# Design review: an antibody Fv against general vesicular transport factor p115

Target, general vesicular transport factor p115: MNFLRGVMGGQQSSGVQPSGAETIQKLCDRVASSTLLDDRRDAVRALKSLSKKYRLEVGTQAMDHLLNVLQTDRADSEIIGYALDTLYNVLSNDAEEAGKS

Starting Fv, numbered sequentially along each chain: VH: DVQLQESGPSLVKPSQTLSLTCSVTGDSIEIDRWSWIRKFPGNRLEYMGFVDPEGESYYNPSLKSRISITRDTSKNQYYLDLNSVTTEDTATYYCANLYEAYWGQGTLVTVSA VL: DIVLTQSPATLSVTPGNSVSLSCRASQSYSKYFHWYQQKSHESPRLLIKYISQLMSGIPSRFSGSGSGTDFTLSINSVETEDFGMYFCQQGNRYSSTFGGGTKLEIK

Predicted complex (target, then binder):
Amino acid sequence: MNFLRGVMGGQQSSGVQPSGAETIQKLCDRVASSTLLDDRRDAVRALKSLSKKYRLEVGTQAMDHLLNVLQTDRADSEIIGYALDTLYNVLSNDAEEAGKS
Amino acid sequence: DVQLQESGPSLVKPSQTLSLTCSVTGDSIEIDRWSWIRKFPGNRLEYMGFVDPEGESYYNPSLKSRISITRDTSKNQYYLDLNSVTTEDTATYYCANLYEAYWGQGTLVTVSA
Amino acid sequence: DIVLTQSPATLSVTPGNSVSLSCRASQSYSKYFHWYQQKSHESPRLLIKYISQLMSGIPSRFSGSGSGTDFTLSINSVETEDFGMYFCQQGNRYSSTFGGGTKLEIK
Repeated sequence: MNFLRGVMGGQQSSGVQPSGAETIQKLCDRVASSTLLDDRRDAVRALKSLSKKYRLEVGTQAMDHLLNVLQTDRADSEIIGYALDTLYNVLSNDAEEAGKS
Repeated sequence: DVQLQESGPSLVKPSQTLSLTCSVTGDSIEIDRWSWIRKFPGNRLEYMGFVDPEGESYYNPSLKSRISITRDTSKNQYYLDLNSVTTEDTATYYCANLYEAYWGQGTLVTVSA
Repeated sequence: DIVLTQSPATLSVTPGNSVSLSCRASQSYSKYFHWYQQKSHESPRLLIKYISQLMSGIPSRFSGSGSGTDFTLSINSVETEDFGMYFCQQGNRYSSTFGGGTKLEIK
């Protein structure tokens, strides 16, 4: 699951919008590195929204970060709610993706 | 390499709807808050509102529901609609992502008969 | 709800001298307080975020400080490219406000 990290860190080609995987990695980095709760909360909220479209990428790239948020940001009900919603979206029993987690 | 570009009419008649588009390249509008800000003659800045990653919009109360900010993620664009304009809405309009400090170049919109 | 009052409205300075620009909030809010520069016919440029964090590419002669309701942008040894408008900004989760601006002009 870390083979994309080197690619994401190196290049944004074409000058159009980044891939879903690149965008998700940017958010994961913010969750991991920001010292400000509001910035982490906004990043997890964005991961929730992206999990509806990029379920596999969020599941593979963000899982550990979301689990860490559930352990470390427990005092904020909103970030916890977004993290749980994201996990629900990633882990739901959709027939297309049920066997991949 | 991120660019924001405002587009739309430069002249709008009073009582009409002012409609602007922000086209974003180099980053996705599916994340962050994407804002509209305007600068009046006399250099006062007014924050107008934003759209968030879930497509929810939040507005400056002074614009009292005559504002609408929307997005189209398939085009990577977001929009401003300002209804029932008057000459007091004459301003330079900017699209912006304030978290990343990205700003468009601004577009002057004149409201005049 | 938060009103940001910038002073002075205009500040005339000879290049090489140092200046301080003041911004006062109507109530103590948070560390989400930022400073922007805007030159004629340009978009605003973020100088300092979170009260005192200098943005990459901004000269070190700029610095920010403050707490509670009183915030200051300092420019040591003003250069000719520094003339223009300076705005403070403060936000919450759902809204943001800008101060009225300080015009920095050549004396």

All structures and outcomes here are computed predictions, not laboratory measurements.

## Heavy CDR-H3 and CDR-H1

The first mutant, heavy Y99I, is predicted to bind worse than the starting design, which remains the baseline. Heavy Tyr99 in CDR-H3 lies against target Arg30 and Asp39. The shorter, branched isoleucine may be unable to cover this charged surface, but the mutant has no reliable pose to confirm that.

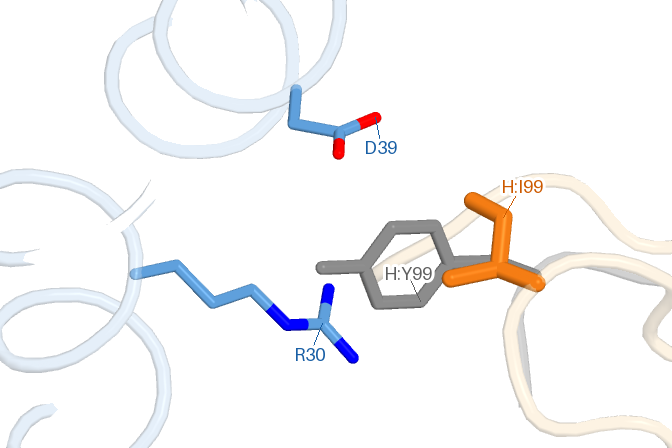
Heavy Y99I beside target Arg30 and Asp39, with the old side chain in gray, the new one in orange and target residues in blue. Only one of the repeated predictions is pictured each time, with dashes for its possible hydrogen bonds; the description keeps to bonds found in a majority of the models.

With heavy E30R and heavy Y102W together, predicted affinity falls sharply. In the baseline, heavy Glu30 rests on target Leu50 and forms a salt bridge with target Lys53, while heavy Tyr102 only grazes target Lys26. The mutant cannot be placed with confidence. Repulsion between the new arginine and target Lys53 is plausible, though the bulkier tryptophan could also contribute.

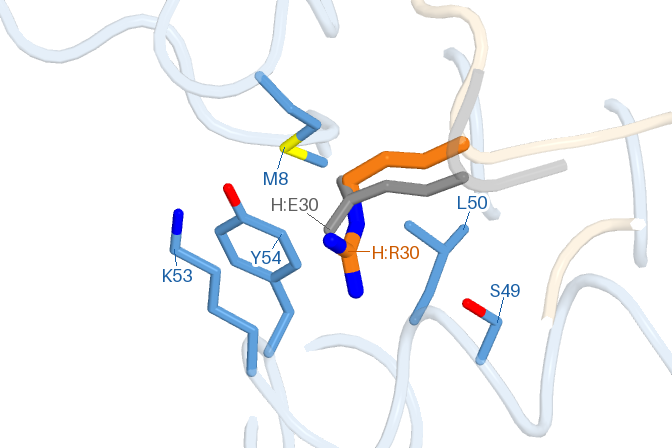
Heavy E30R with target Ser49, Leu50, Lys53 and Tyr54.

Heavy Y99R with light S95T is computed to be strongly favorable and becomes the baseline. Heavy Arg99 keeps the tyrosine's contacts with target Arg30 and Asp39, despite sharing the former's charge. Light residue 95 has no lasting target contact before or after. Elsewhere, heavy Ile31 gains a backbone hydrogen bond to target Arg30 but leaves target Thr23 and Ala46, heavy Glu100 loses its salt bridge to target Lys26, and heavy Asp32 nears target Asp42. Arginine's reach and polar tip may suit this patch better than isoleucine does, but neither edit is tested alone.

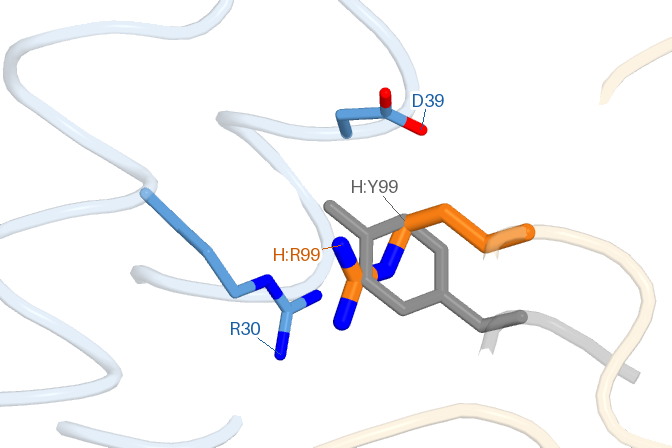
Heavy Y99R with target Arg30 and Asp39.

Heavy L98F is predicted to be helpful and is carried forward. Neither leucine nor phenylalanine at this CDR-H3 position steadily touches the target, so the contacts do not explain the gain. The ring might support the loop from within.

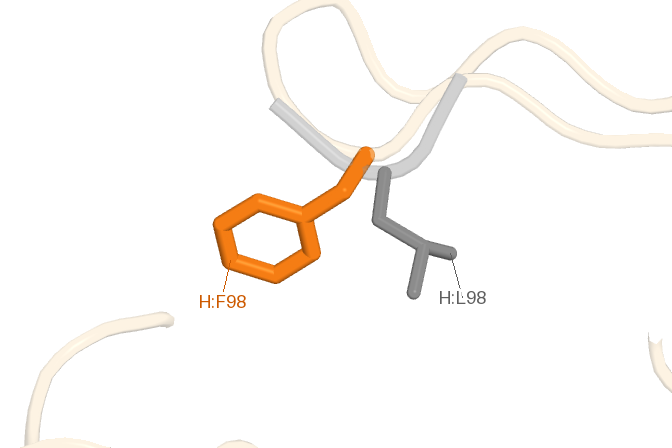
Heavy L98F, with the old binder laid onto the new pose and no target residue near enough to draw.

Heavy E30M is predicted to be tolerated, with no clear gain, and is not kept. Methionine preserves the contact with target Leu50 but gives up the salt bridge to target Lys53, and heavy Pro53 loses its backbone hydrogen bond to target Ser49. The salt bridge therefore seems dispensable when a flexible, nonpolar side chain still covers the leucine.

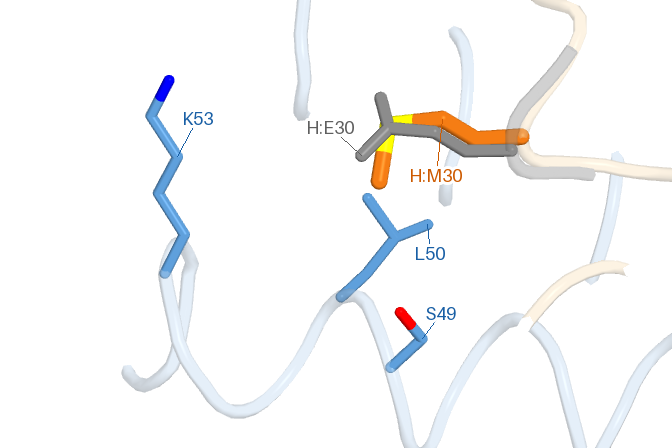
Heavy E30M with target Ser49, Leu50 and Lys53.

## Light CDR-L2 and the adjoining framework

The pair light K49T and light Y50D is predicted to be severely damaging. Light Lys49, in the framework, brushes target Leu36 and Asp39, and threonine retains only the faint leucine contact. Light Tyr50 lies against target Leu36 and hydrogen-bonds to target Asp38. Aspartate loses both interactions and puts a negative charge beside that acid. The binder shifts, and a new salt bridge from heavy Arg99 to target Asp39 does not compensate. Lost packing and repulsion at light position 50 are likely causes, although the edits are not separated.

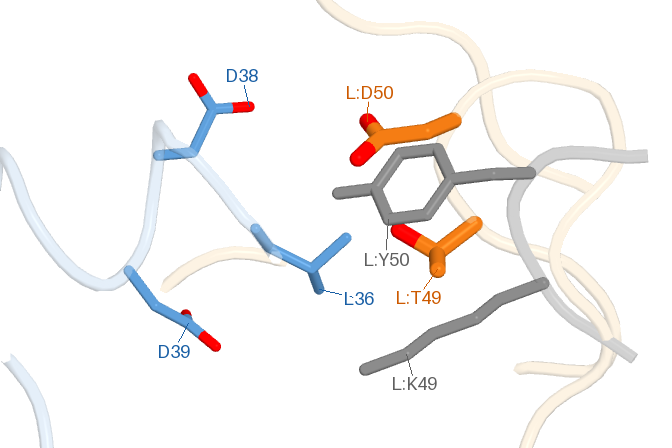
Light Y50D and light K49T with target Leu36, Asp38 and Asp39.

## Heavy CDR-H1 and CDR-H2 along the target helices

Combining heavy D32Y and heavy E56L is computed to be highly unfavorable. Tyrosine removes the like-charge approach of heavy Asp32 to target Asp42 and settles against target Arg30. Heavy residue 56 only skims target Arg45 in either form. In the altered pose, heavy Arg99 leaves target Arg30 and pairs with target Asp39, heavy Glu54 meets target Ser49, and light Arg93 approaches the similarly charged target Arg45. The large ring may displace heavy Arg99, but the leucine's share is unknown.

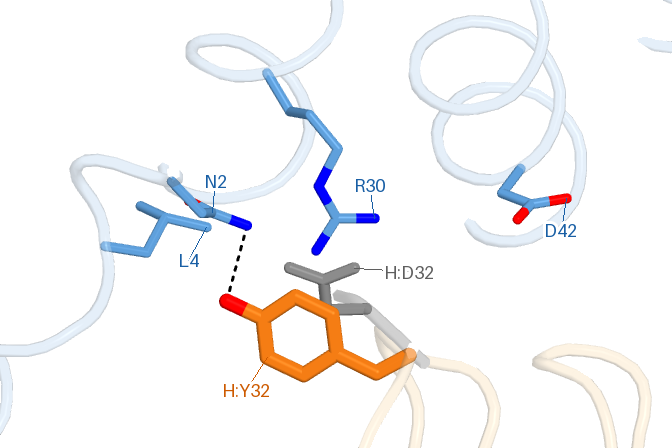
Heavy D32Y with target Asn2, Leu4, Arg30 and Asp42.

With heavy P53M and light G91Y, predicted affinity rises, and both edits join the baseline. Heavy Pro53 touches target Ala46 and makes a backbone hydrogen bond to target Ser49, whereas methionine stretches across target Asp42, Arg45 and Ala46. Light residue 91 has no persistent target contact in either form.

The pose moves, and heavy Arg99 trades its packing against target Asp39 for salt bridges to target Asp39 and Asp42. Meanwhile, heavy Ile31 loses its hydrogen bond to target Arg30, heavy Glu54 stops leaning on target Lys48, and heavy Arg33 nears target Arg45. Broader coverage of the helix and better charge pairing may outweigh these costs, though the new tyrosine could also act indirectly.

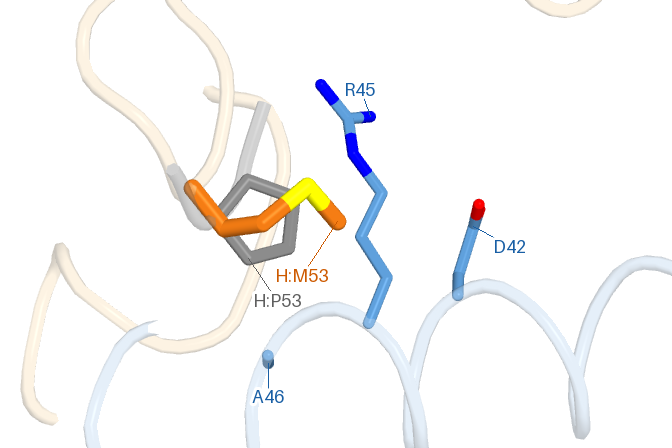
Heavy P53M with target Asp42, Arg45 and Ala46.

The mutant carrying heavy M53R and light Y50I is predicted to bind far worse. It replaces both the methionine lying across target Asp42, Arg45 and Ala46 and the tyrosine that covers target Leu36 and now hydrogen-bonds to target Asp39. No dependable pose emerges. The new arginine may repel target Arg45, and isoleucine cannot supply the tyrosine's hydrogen bond, so either edit could be responsible.

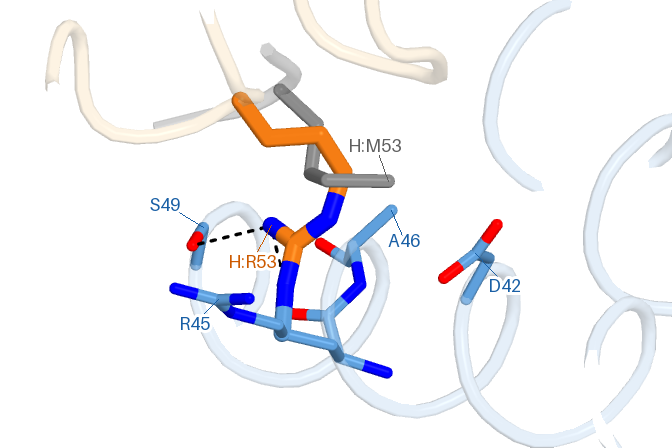
Heavy M53R with target Asp42, Arg45, Ala46 and Ser49.

## Light CDR-L1 and the heavy-chain salt bridges

Light K31I is predicted to be harmless but brings no benefit, so the baseline stands. Light Lys31 touches target Leu36 in the starting design, but it has no stable contact in this baseline, and isoleucine adds none.

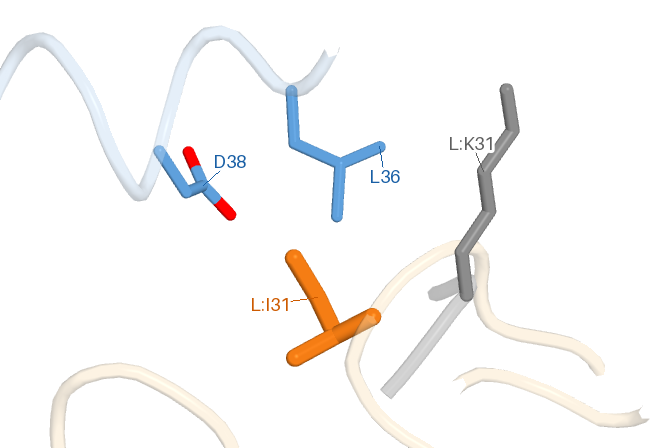
Light K31I with target Leu36 and Asp38.

Heavy D32R with light Y32S is predicted to be harmful. The heavy edit turns a salt bridge with target Arg30 into a meeting of positive charges. The light edit removes a ring that lies over target Leu36 and Asp38 and hydrogen-bonds to both backbone and side chain of target Asp39, and serine replaces none of this. Heavy Arg99 and Glu100 also lose their hold on target Arg30, and light Tyr50 loses its bond to target Asp39. New contacts, including backbone hydrogen bonds from heavy Gly26 and Ile31, do not make up the difference. Both edits plausibly contribute.

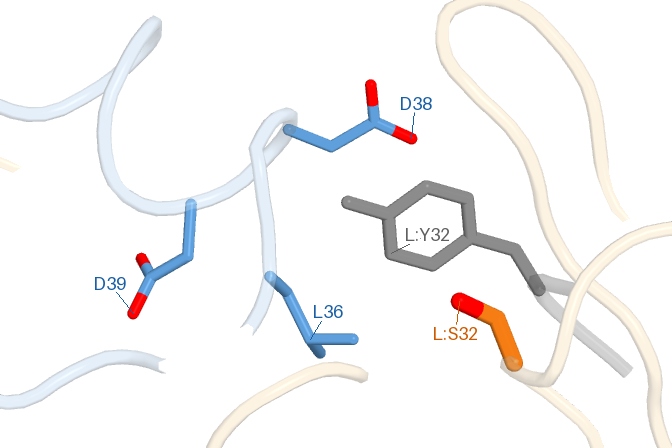
Light Y32S with target Leu36, Asp38 and Asp39.

When heavy R33Q accompanies heavy E54D, predicted affinity falls. Glutamine relieves the like-charge approach to target Arg45 but forfeits the salt bridge to target Asp42. Heavy Glu54 lies along target Arg45 and pairs with its charge, whereas the shorter aspartate only just reaches target Arg45 and Ser49. Light Tyr32 also slips off target Leu36, while light Arg93 moves from target Arg41 to hydrogen-bond with target Tyr82. The lost salt bridges suggest that both charge and reach matter here.

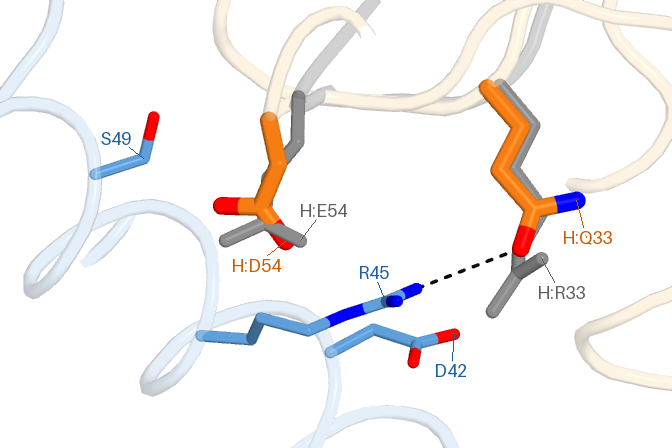
Heavy E54D and heavy R33Q with target Asp42, Arg45 and Ser49.

Light F33L is computed to be neutral and is not adopted. Unlike its neighbor light Tyr32, this position makes no consistent target contact with either side chain.

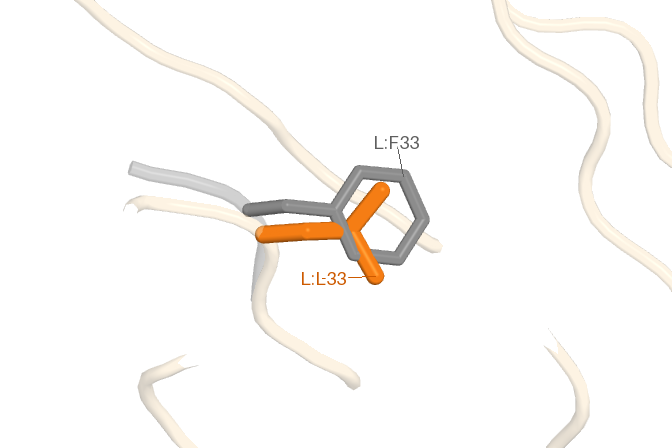
Light F33L, with no target residue near enough to draw.

## Heavy CDR-H3 and CDR-H2

Heavy E100D leaves predicted affinity about the same, and glutamate stays in the baseline. Both acids form a salt bridge with target Arg30, which probably explains why shortening is tolerated here.

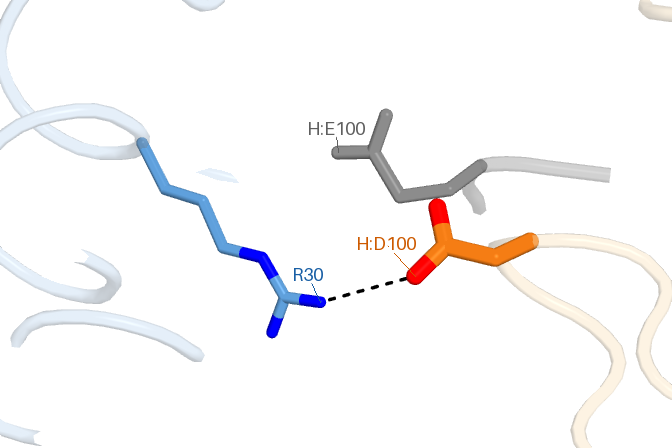
Heavy E100D with target Arg30.

Heavy M53P with heavy F98L, restoring the starting residues, is predicted to bind much worse. Proline keeps the contact with target Ala46 and recovers the backbone hydrogen bond to target Ser49, but no longer covers target Asp42 and Arg45. Heavy residue 98 still lacks a steady contact. Some earlier interactions return, including that of heavy Ile31 with target Arg30, while heavy Asn76 loses its packing against target Gln17. Light Tyr91 is still present, so it appears unable to sustain the gains without the heavy-chain pair.

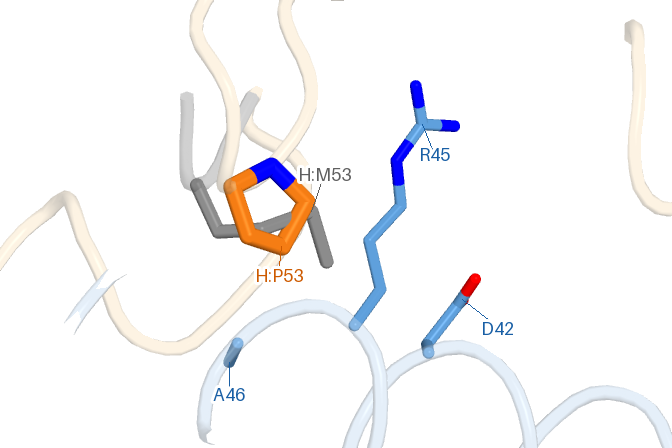
Heavy M53P with target Asp42, Arg45 and Ala46.

## The whole interface

The best design carries heavy P53M, L98F and Y99R with light G91Y and S95T. It is predicted to bind far better than the start, and its interface is modelled with confidence.

Final Fv: VH: DVQLQESGPSLVKPSQTLSLTCSVTGDSIEIDRWSWIRKFPGNRLEYMGFVDMEGESYYNPSLKSRISITRDTSKNQYYLDLNSVTTEDTATYYCANFREAYWGQGTLVTVSA VL: DIVLTQSPATLSVTPGNSVSLSCRASQSYSKYFHWYQQKSHESPRLLIKYISQLMSGIPSRFSGSGSGTDFTLSINSVETEDFGMYFCQQYNRYTSTFGGGTKLEIK

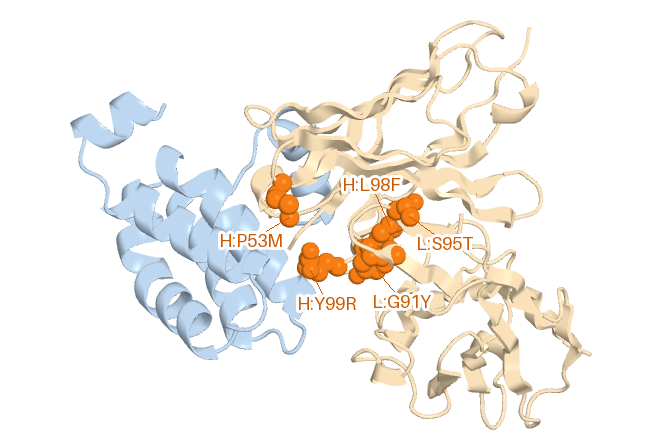
The whole final complex, with the target in pale blue, the binder in pale orange and side chains that differ from the start as orange spheres.

The predictions favor a binder that matches the target's charges patch by patch. Acids at heavy 32 and 100 face target Arg30, with either length accepted at 100. Heavy Asp52 and Glu54 meet target Arg45, where the glutamate's reach seems useful. Heavy Arg33 pairs with target Asp42, and heavy Arg99 with target Asp39 and Asp42. Further salt bridges, untested by edits, join heavy Asp27 to target Lys26 and light Arg93 to target Glu78.

Around these charges, the favored design has methionine at heavy 53 over target Ala46, and tyrosines at light 32 and 50 that cover target Leu36 and hydrogen-bond to target Asp39. Heavy Ile31 rests on target Lys26 and Leu27, and heavy 30 accepts glutamate or methionine against target Leu50. Phenylalanine is preferred to leucine at heavy 98 despite lacking steady target contact.

The predictions disfavor isoleucine at heavy 99. On the less certain evidence of paired edits, they also argue against arginine at heavy 30, 32 or 53, a bulky ring at heavy 32, an acid at light 50, and giving up either of the light-chain contact tyrosines or the salt bridges at heavy 33 and 54.